Client: The target is a response regulator from Pedobacter mucosus, and this sequence may be only one domain of it: MKRILVLDDNEDILFVMQLLLEEEGYEVKCIYNPSEFMPLMLEFKPNLVILDIQLGTQDGRALCELLQHLEDTKEIPILMMSAKTNITVMGGYSCKAEELISKPFDIEQMARTIAYHLNK
The binder is a nanobody, numbered like the target by simple position along the chain, and it starts as: QVQLVESGGGLVQAGASLRLSCAASGSTRLLGLLDSGWYRQAPGKQRELVAAISSRDGSTNYADSVKGRFTISRDRAKNMVYLQMNSLKPEDTAVYYCNFGINTPYYSYNSWGQGTQVTVSS

Folding the sequences together gives this model.
């Protein structure tokens, strides 16, 4: 069973992602608070991570960069989510996410994108 | 996934009534999130909204052409959506489609039925 970790500070997104990914047969952890992220990476050991860029005053690209520098997590595919109007610059981050997904996203397309990156 | 099956269409005389039914199946949690509605498409025309009902508060919305004649309702326990069509007119002739869907600033989902023909003769 593939494991997916989702971090977003929007509860509506977390709710729909939980529903979607469970229906697709994944084991899912959806978290609101960035402080929970690194402990869960170690405990849950996800096969794919989905990160929102805008996490209140924090930037998800920093977490993406951190994971890609760690031996245990650098190979885990990362999908970034963003509101389409405010992301044109890397801002000094060296995050190499597999995809940048604009909000609003189509639920069926999100499921296909996740399956693609888990199985390639 | 949500699957939809429409029924209740047919051929009727002007002034008659019909009741369309839409049976939804699939994830109960996803179904509870989705708004529902009826659309119709006459030959050579674009599909248009007929009636909608919000999953959030049950509020309804109707096309001007059907106000006072058509009533949408939803049975959440049975996952059924109905369109009661009274005082039917020849211009109501169309294929009627059930929709369950939601579009927010963050995500979207839409599922459509196969359609059911309603024909109103003068």
């Amino acid at each position: 069973m593939k494991r997916i970790l989702v971090l977003d500070d929007n509860e509506d997104i977390l709710f729909v992602m939980q529903l979607l990914l469970e229906e697709e047969g994944y084991e899912v952890k959806c978290i609101y608070n960035p402080s929970e992220f690194m402990p869960l990476m170690l405990e849950f050991k996800p096969n794919l991570v989905i990160l929102d860029i805008q996490l209140g005053t924090q930037d998800g690209r920093a977490l993406c960069e951190l994971l890609q520098h760690l031996e245990d997590t650098k190979e885990i595919p990362i999908l970034m989510m963003s509101a389409k109007t405010n992301i044109t610059v890397m801002g000094g981050y060296s995050c190499k996410a597999e995809e940048l997904i604009s909000k609003p996203f189509d639920i069926e397309q999100m499921a296909r994108t996740i399956a693609y990156h888990l199985n390639k | 996934q949500v699957q939809l099956v429409e029924s209740g269409g047919g051929l009727v005389q002007a002034g008659a009534s019909l009741r369309l039914s839409c049976a939804a199946s699939g994830s109960t949690r996803l179904l509870g999130l989705l708004d529902s509605g009826w659309y119709r498409q006459a030959p050579g025309k674009q599909r248009e909204l007929v009636a909608a009902i919000s999953s959030r508060d049950g509020s309804t919305n109707y096309a001007d052409s059907v106000k006072g004649r058509f009533t949408i309702s939803r049975d959440r326990a049975k996952n059924m959506v109905y369109l009661q069509m009274n005082s039917l007119k020849p211009e109501d002739t169309a294929v009627y489609y059930c929709n369950f869907g939601i579009n927010t600033p963050y995500y979207s989902y839409n599922s459509w039925g196969q359609g059911t023909q309603v024909t109103v003769s003068s």
Every structure here, and every statement about binding, is computed from models and not measured.

Client: Start with CDR3. Is binding lower or higher after p.Tyr106Asp?

Consultant: Neither; it is predicted to be essentially the same, so the starting design remains the running best. Tyr106 of the binder hydrogen-bonds to target Asn10, packs against target Asn10 and Ile13, and pairs backbone to backbone with target Phe105. Asp106 keeps the hydrogen bond, the backbone pairing and the contact with Ile13, losing only the packing on Asn10. The smaller acidic side chain probably holds level because most of those contacts survive.

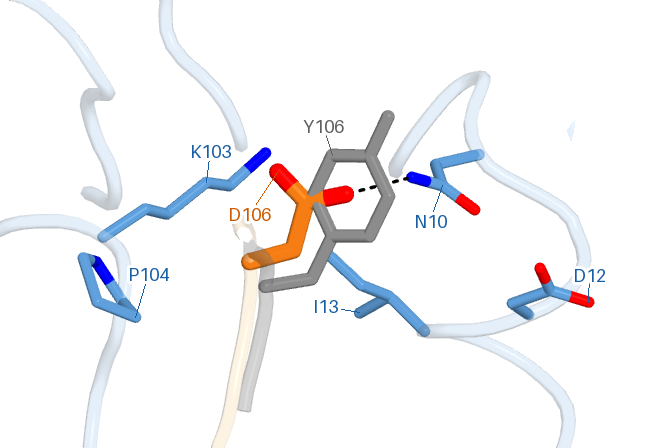
Close-up of p.Tyr106Asp, with the old side chain in gray, the new one in orange, and target residues including Asn10, Asp12 and Ile13 in blue. Here and below, any dashes link polar atoms that lie close in one sampled model; the text goes by what most predictions agree on, which may be fewer bonds.

Client: How does p.Arg29Gln + p.Tyr109Gln, one swap in CDR1 and one in CDR3, stack up against the running best?

Consultant: Roughly level, by prediction, so neither swap is carried forward. Arg29 packs on target Leu19 and forms a salt bridge with target Glu22. Gln29 still covers Leu19, but it has no charge and the salt bridge goes. At the other site, Tyr109 rests on target Ile107 and Glu108; Gln109 stays on both and adds a hydrogen bond to Glu108. The new hydrogen bond may offset the lost salt bridge, though the pair can't show what each swap does alone.

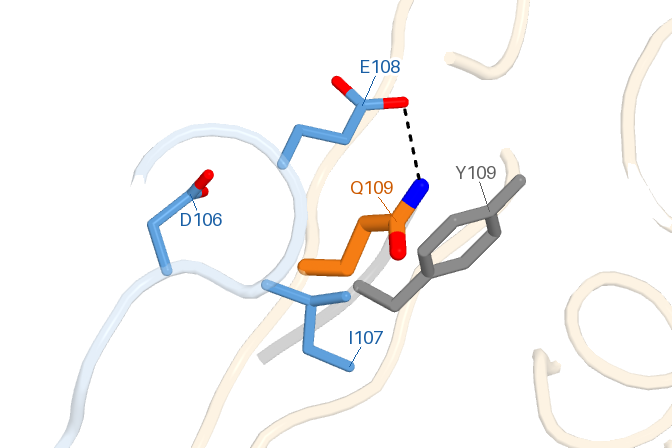
Close-up of p.Tyr109Gln, with target Asp106, Ile107 and Glu108.

Client: Take the same CDR3 position with a greasy side chain instead. Does the binder attach better than before with p.Tyr109Leu?

Consultant: Yes, it is predicted to attach better, and Leu109 joins the running best. The contacts look the same on paper: Tyr109 packs on target Ile107 and Glu108, and so does Leu109. They don't explain the gain by themselves. A plausible reason is that a compact, purely hydrophobic side chain suits Ile107 better than a bulky ring with a polar hydroxyl.

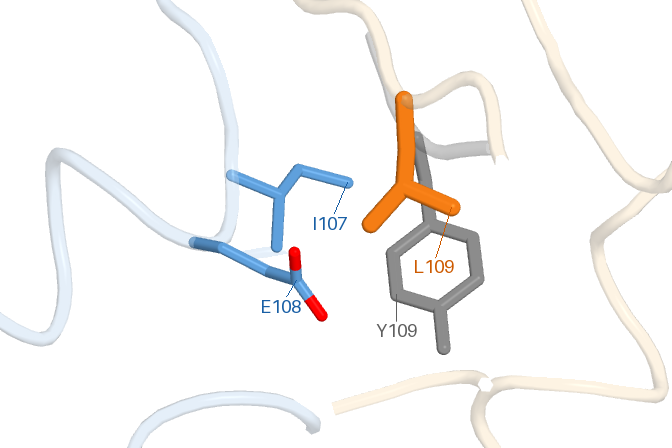
Close-up of p.Tyr109Leu beside target Ile107 and Glu108.

Client: Next door, rate p.Ser108Thr as positive, negative or null for affinity.

Consultant: Null, most likely, so the running best keeps Ser108. That serine pairs through its backbone with the backbones of target Phe105 and Ile107, on the edge where CDR3 runs alongside the target. Thr108 retains both pairings, and its side chain also touches target Pro104. The extra methyl group probably accounts for that new contact, but it isn't predicted to bring a clear gain.

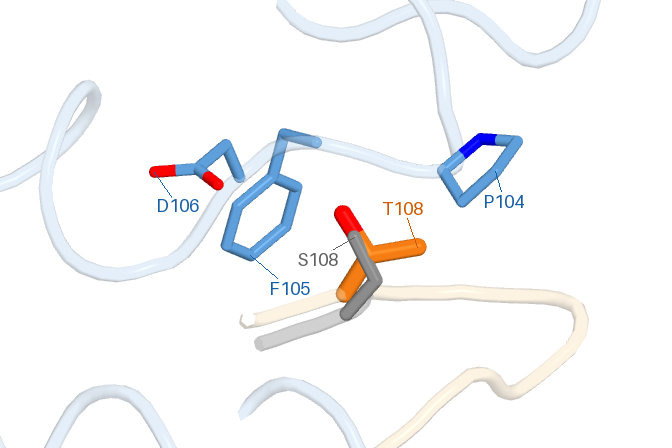
Close-up of p.Ser108Thr, with target Pro104, Phe105 and Asp106.

Client: Leu109 is now in place, so what consequence does p.Tyr106Asp have for binding in this background?

Consultant: None that the predictions can distinguish; binding is expected to be unchanged, and Tyr106 stays. As before, Asp106 keeps the hydrogen bond to target Asn10, the packing on target Ile13 and the backbone pairing with target Phe105. This time its negative charge also sits close to target Asp12. Like charges repel, which may cancel any benefit of the smaller side chain.

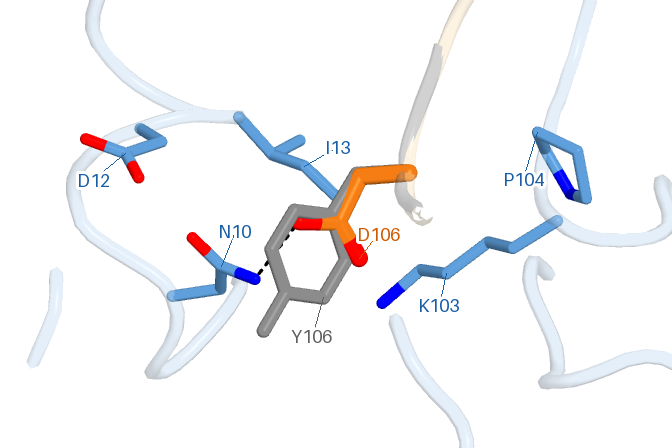
Close-up of p.Tyr106Asp in the later background, with target Asn10, Asp12, Ile13, Lys103 and Pro104.

Client: I'm worried p.Arg29Lys + p.Ser108Thr might wreck binding. Should I be?

Consultant: No, the pair is predicted to enhance it, and both swaps enter the running best. In the design being changed, Arg29 packs on target Leu19 without the earlier salt bridge to target Glu22; Lys29 makes the same contact and keeps the positive charge. Thr108 again adds target Pro104 while holding the backbone pairings with target Phe105 and Ile107. Threonine alone came out level, so the gain may come from lysine or from the combination. Without lysine tested alone, that stays open.

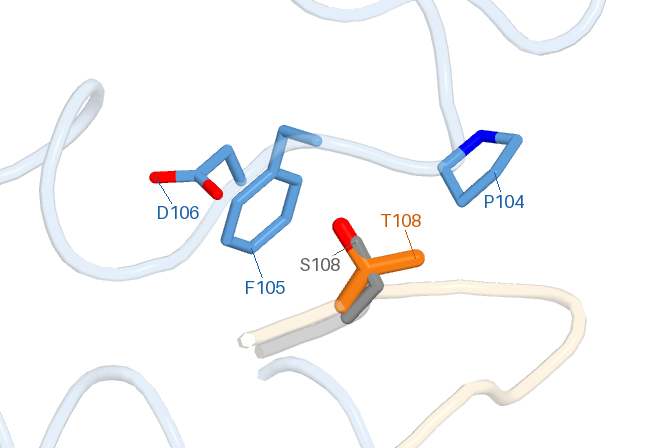
Close-up of p.Ser108Thr from the paired design, with target Pro104, Phe105 and Asp106.

Client: Further along CDR3, is binding lower or higher after p.Ser111Thr?

Consultant: Neither; the prediction is essentially the same, and Ser111 stays. The serine has no lasting contact with the target, and Thr111 gains none. A small change in size where nothing is being touched would be expected to matter little.

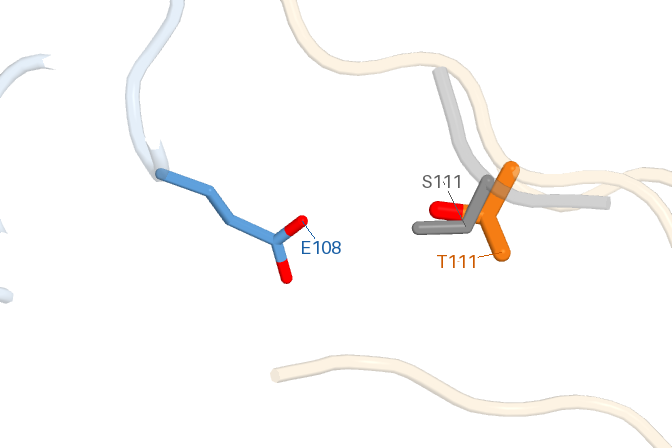
Close-up of p.Ser111Thr, with target Glu108.

Client: How does p.Thr108Pro + p.Leu109Ala stack up against the running best?

Consultant: Far behind it, by prediction, and both swaps are dropped. Thr108 contributes the contact with target Pro104 and the backbone pairings with target Phe105 and Ile107, while Leu109 covers target Ile107 and Glu108. With Pro108 and Ala109, the model no longer places the binder reliably, so there are no new contacts to read. Proline restricts backbone hydrogen bonding and alanine offers less hydrophobic surface, so either could hurt; the pair doesn't separate them.

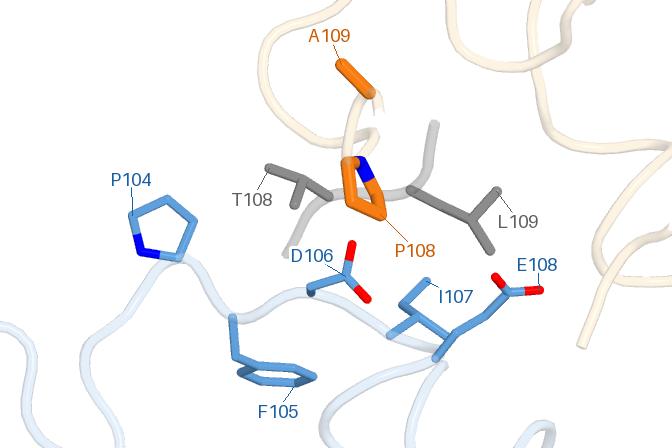
Close-up of p.Thr108Pro + p.Leu109Ala laid onto the earlier design's pose, with target Pro104, Phe105, Asp106, Ile107 and Glu108.

Client: Does the binder attach better than before with p.Leu30Met in CDR1 + p.Tyr107Ile in CDR3?

Consultant: No, it is predicted to attach much less well, so Leu30 and Tyr107 remain. Leu30 packs on target Ile107, and Tyr107 lies across target Val16, Phe105 and Ile107. The variant has no dependable modelled position. Isoleucine is hydrophobic but lacks the broad aromatic ring of tyrosine, which may be the larger loss, though the methionine swap can't be ruled out as a cause.

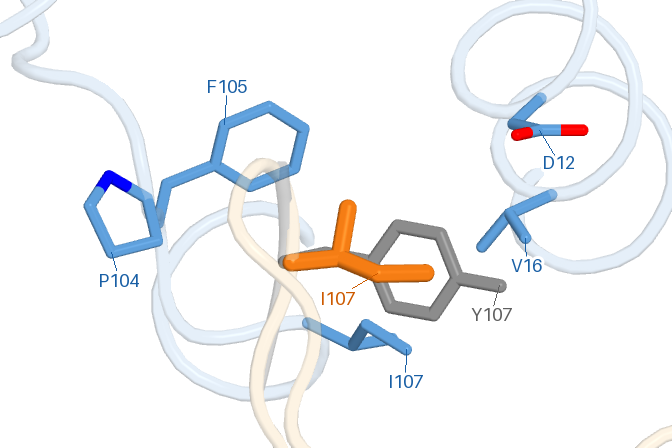
Close-up of p.Tyr107Ile, with target Asp12, Val16, Pro104, Phe105 and Ile107.

Client: Back in CDR1, rate p.Lys29Ile as positive, negative or null for affinity.

Consultant: Negative, most likely, and by a large margin; Lys29 stays. Ile29 still packs on target Leu19, as the lysine does. Elsewhere, binder Ser27 loses its packing on target Glu23, and binder Leu33 comes off target Phe15. The likely reason is charge: this stretch of the target carries Glu22, Glu23 and Glu24, and isoleucine takes a positive group away from them.

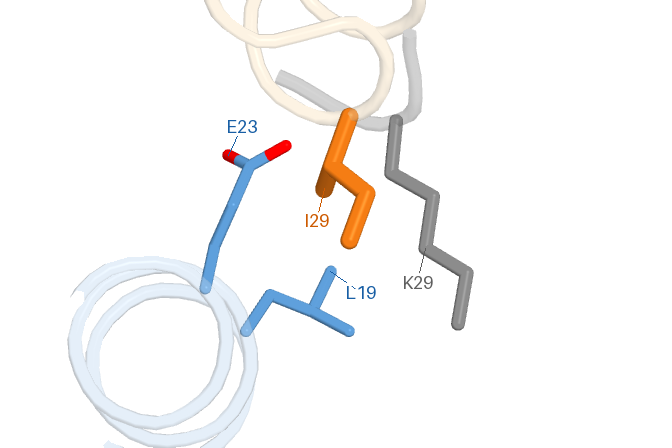
Close-up of p.Lys29Ile, with target Leu19 and Glu23.

Client: What consequence does p.Tyr107Phe + p.Ser111Tyr have for binding?

Consultant: Binding is predicted to become weaker, so neither swap is kept. Phe107 still packs on target Val16 and Ile107 and reaches target Asp12 and Ile13, but it gives up target Phe105. Tyr111 gains packing and a hydrogen bond on target Glu108, where Ser111 had nothing steady. Against that, three binder contacts vanish: the backbone hydrogen bond from Val2 to target Glu108, the Tyr106 hydrogen bond to target Asn10, and Thr108 on target Pro104. The new contacts probably don't repay those losses, and the blame can't be split between the two swaps.

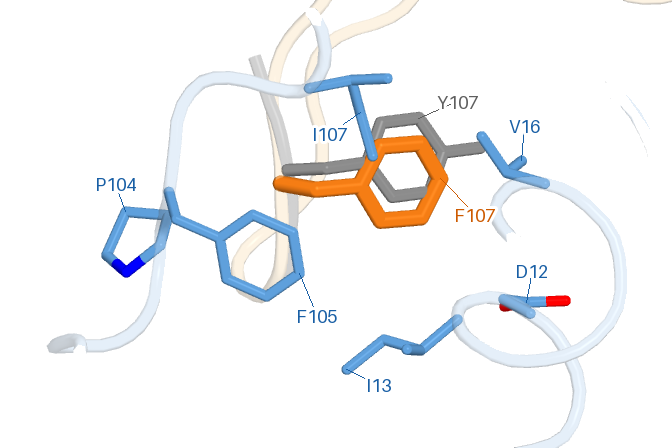
Close-up of p.Tyr107Phe, with target Asp12, Ile13, Val16, Pro104, Phe105 and Ile107.

Client: I'm worried p.Tyr106Lys might wreck binding. Should I be?

Consultant: Yes, binding is predicted to worsen greatly, and Tyr106 stays. In the running best it hydrogen-bonds to target Asn10, packs on target Asn10, Asp12 and Ile13, and pairs with the backbone of target Phe105. With Lys106 the model finds no trustworthy placement. Losing the ring can't be the whole story, since aspartate lacks one too and came out level. Lysine's long, positively charged chain may simply suit this spot poorly, but the contacts don't settle it.

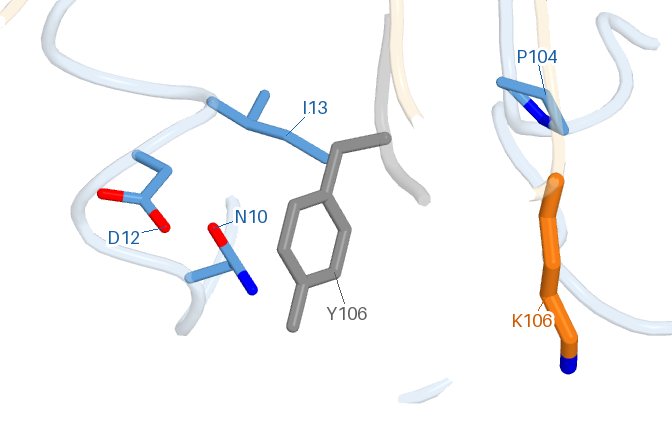
Close-up of p.Tyr106Lys laid onto the earlier design's pose, with target Asn10, Asp12, Ile13 and Pro104.

Client: And at the neighboring position, is binding lower or higher after p.Tyr107Asn?

Consultant: Lower, by a large predicted margin, so Tyr107 is retained. The tyrosine covers target Val16, Phe105 and Ile107, a largely hydrophobic surface. Once Asn107 replaces it, the modelled pose is no longer reliable. Asparagine is small and polar, so it probably can't replace the ring's hydrophobic cover.

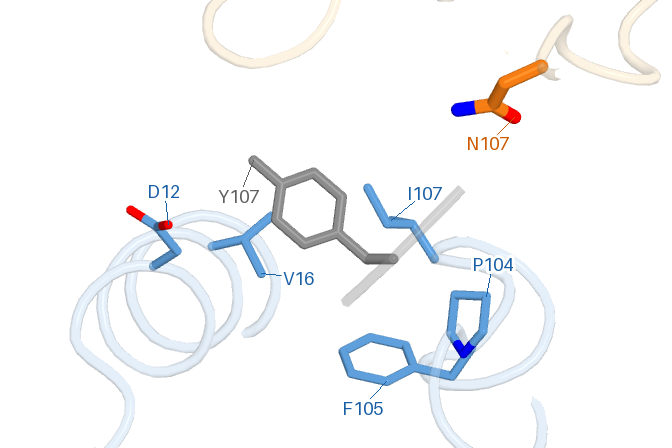
Close-up of p.Tyr107Asn laid onto the earlier design's pose, with target Asp12, Val16, Pro104, Phe105 and Ile107.

Client: Return to CDR1. How does p.Ser27Arg stack up against the running best?

Consultant: Far ahead of it, by prediction, and Arg27 is carried forward. Ser27 hydrogen-bonds to target Glu23 and packs against it. Arg27 instead packs on target Leu20 and forms salt bridges with target Glu24 and Glu108. Around it, the backbone of binder Thr28 now hydrogen-bonds to Glu23 and binder Lys29 forms a salt bridge with target Glu22, while the Val2 backbone hydrogen bond to Glu108 is lost. A positive side chain among several glutamates is the likely reason for the gain.

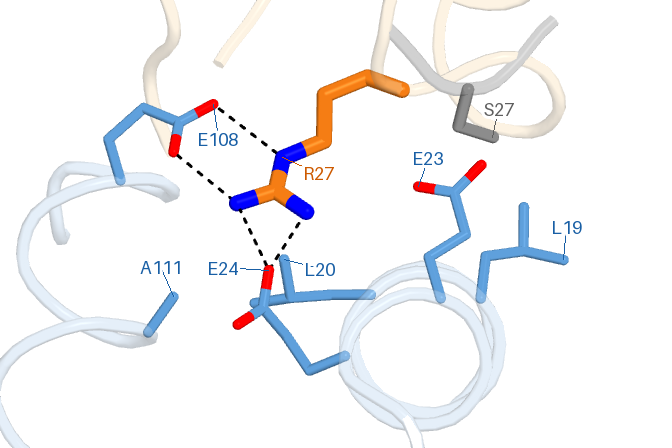
Close-up of p.Ser27Arg, with target Leu19, Leu20, Glu23, Glu24, Glu108 and Ala111.

Client: With Arg27 in place, does the binder attach better than before with p.Leu30Tyr?

Consultant: No, it is predicted to attach far less well, and Leu30 stays. Leu30 packs on target Leu19 and Leu20. Tyr30 keeps both, adds target Ile107 and gains a hydrogen bond to target Glu108; binder Thr28 also picks up a hydrogen bond to target Glu23. The one listed loss is Arg27's packing on Leu20. That hardly explains so large a drop, though the bulkier ring may crowd its neighbors.

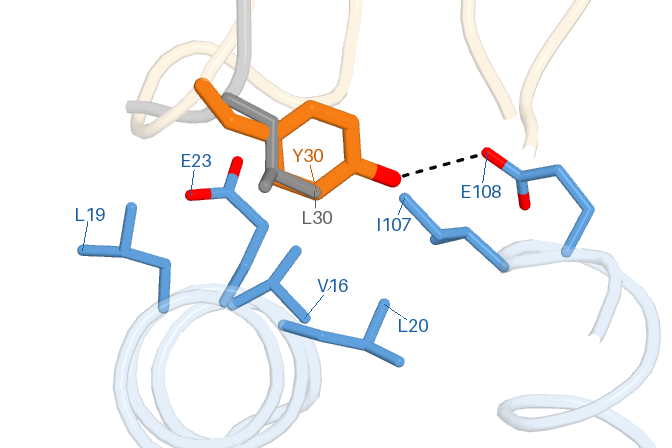
Close-up of p.Leu30Tyr, with target Val16, Leu19, Leu20, Glu23, Ile107 and Glu108.

Client: Which design is the best overall, then?

Consultant: The one carrying p.Ser27Arg + p.Arg29Lys + p.Ser108Thr + p.Tyr109Leu, predicted to bind far better than the start: QVQLVESGGGLVQAGASLRLSCAASGRTKLLGLLDSGWYRQAPGKQRELVAAISSRDGSTNYADSVKGRFTISRDRAKNMVYLQMNSLKPEDTAVYYCNFGINTPYYTLNSWGQGTQVTVSS

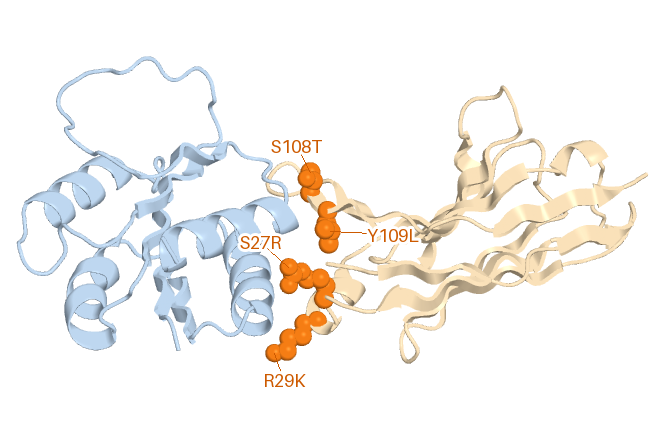
The whole final complex, with the target in pale blue, the binder in pale orange, and the side chains that differ from the start as orange spheres.

Client: What does this target want from a binder?

Consultant: The predictions favor two kinds of contact. In CDR1, they favor positive charge facing the target's glutamates: Arg27 gives the clearest single gain, and Lys29 suits its place beside Leu19 and Glu22. Isoleucine at 29 is predicted to be costly, although glutamine there came out level in the starting background when paired with a swap at 109. Leu30 should stay a compact hydrophobic residue; tyrosine is disfavored, and methionine was never tested alone.

In CDR3, the predictions favor keeping Tyr107 as a broad aromatic cover over target Val16, Phe105 and Ile107. Asparagine there is strongly disfavored, isoleucine fared badly in a pair, and phenylalanine remains unresolved for the same reason. Leu109 is favored over tyrosine against Ile107. Position 108 needs its backbone pairing with the target; serine and threonine both preserve it, while proline is a risk, though it was seen only alongside alanine at 109. Position 106 accepts tyrosine or aspartate, but not lysine. Position 111 offers little: threonine changes nothing, and tyrosine's new contacts came in a weaker pair.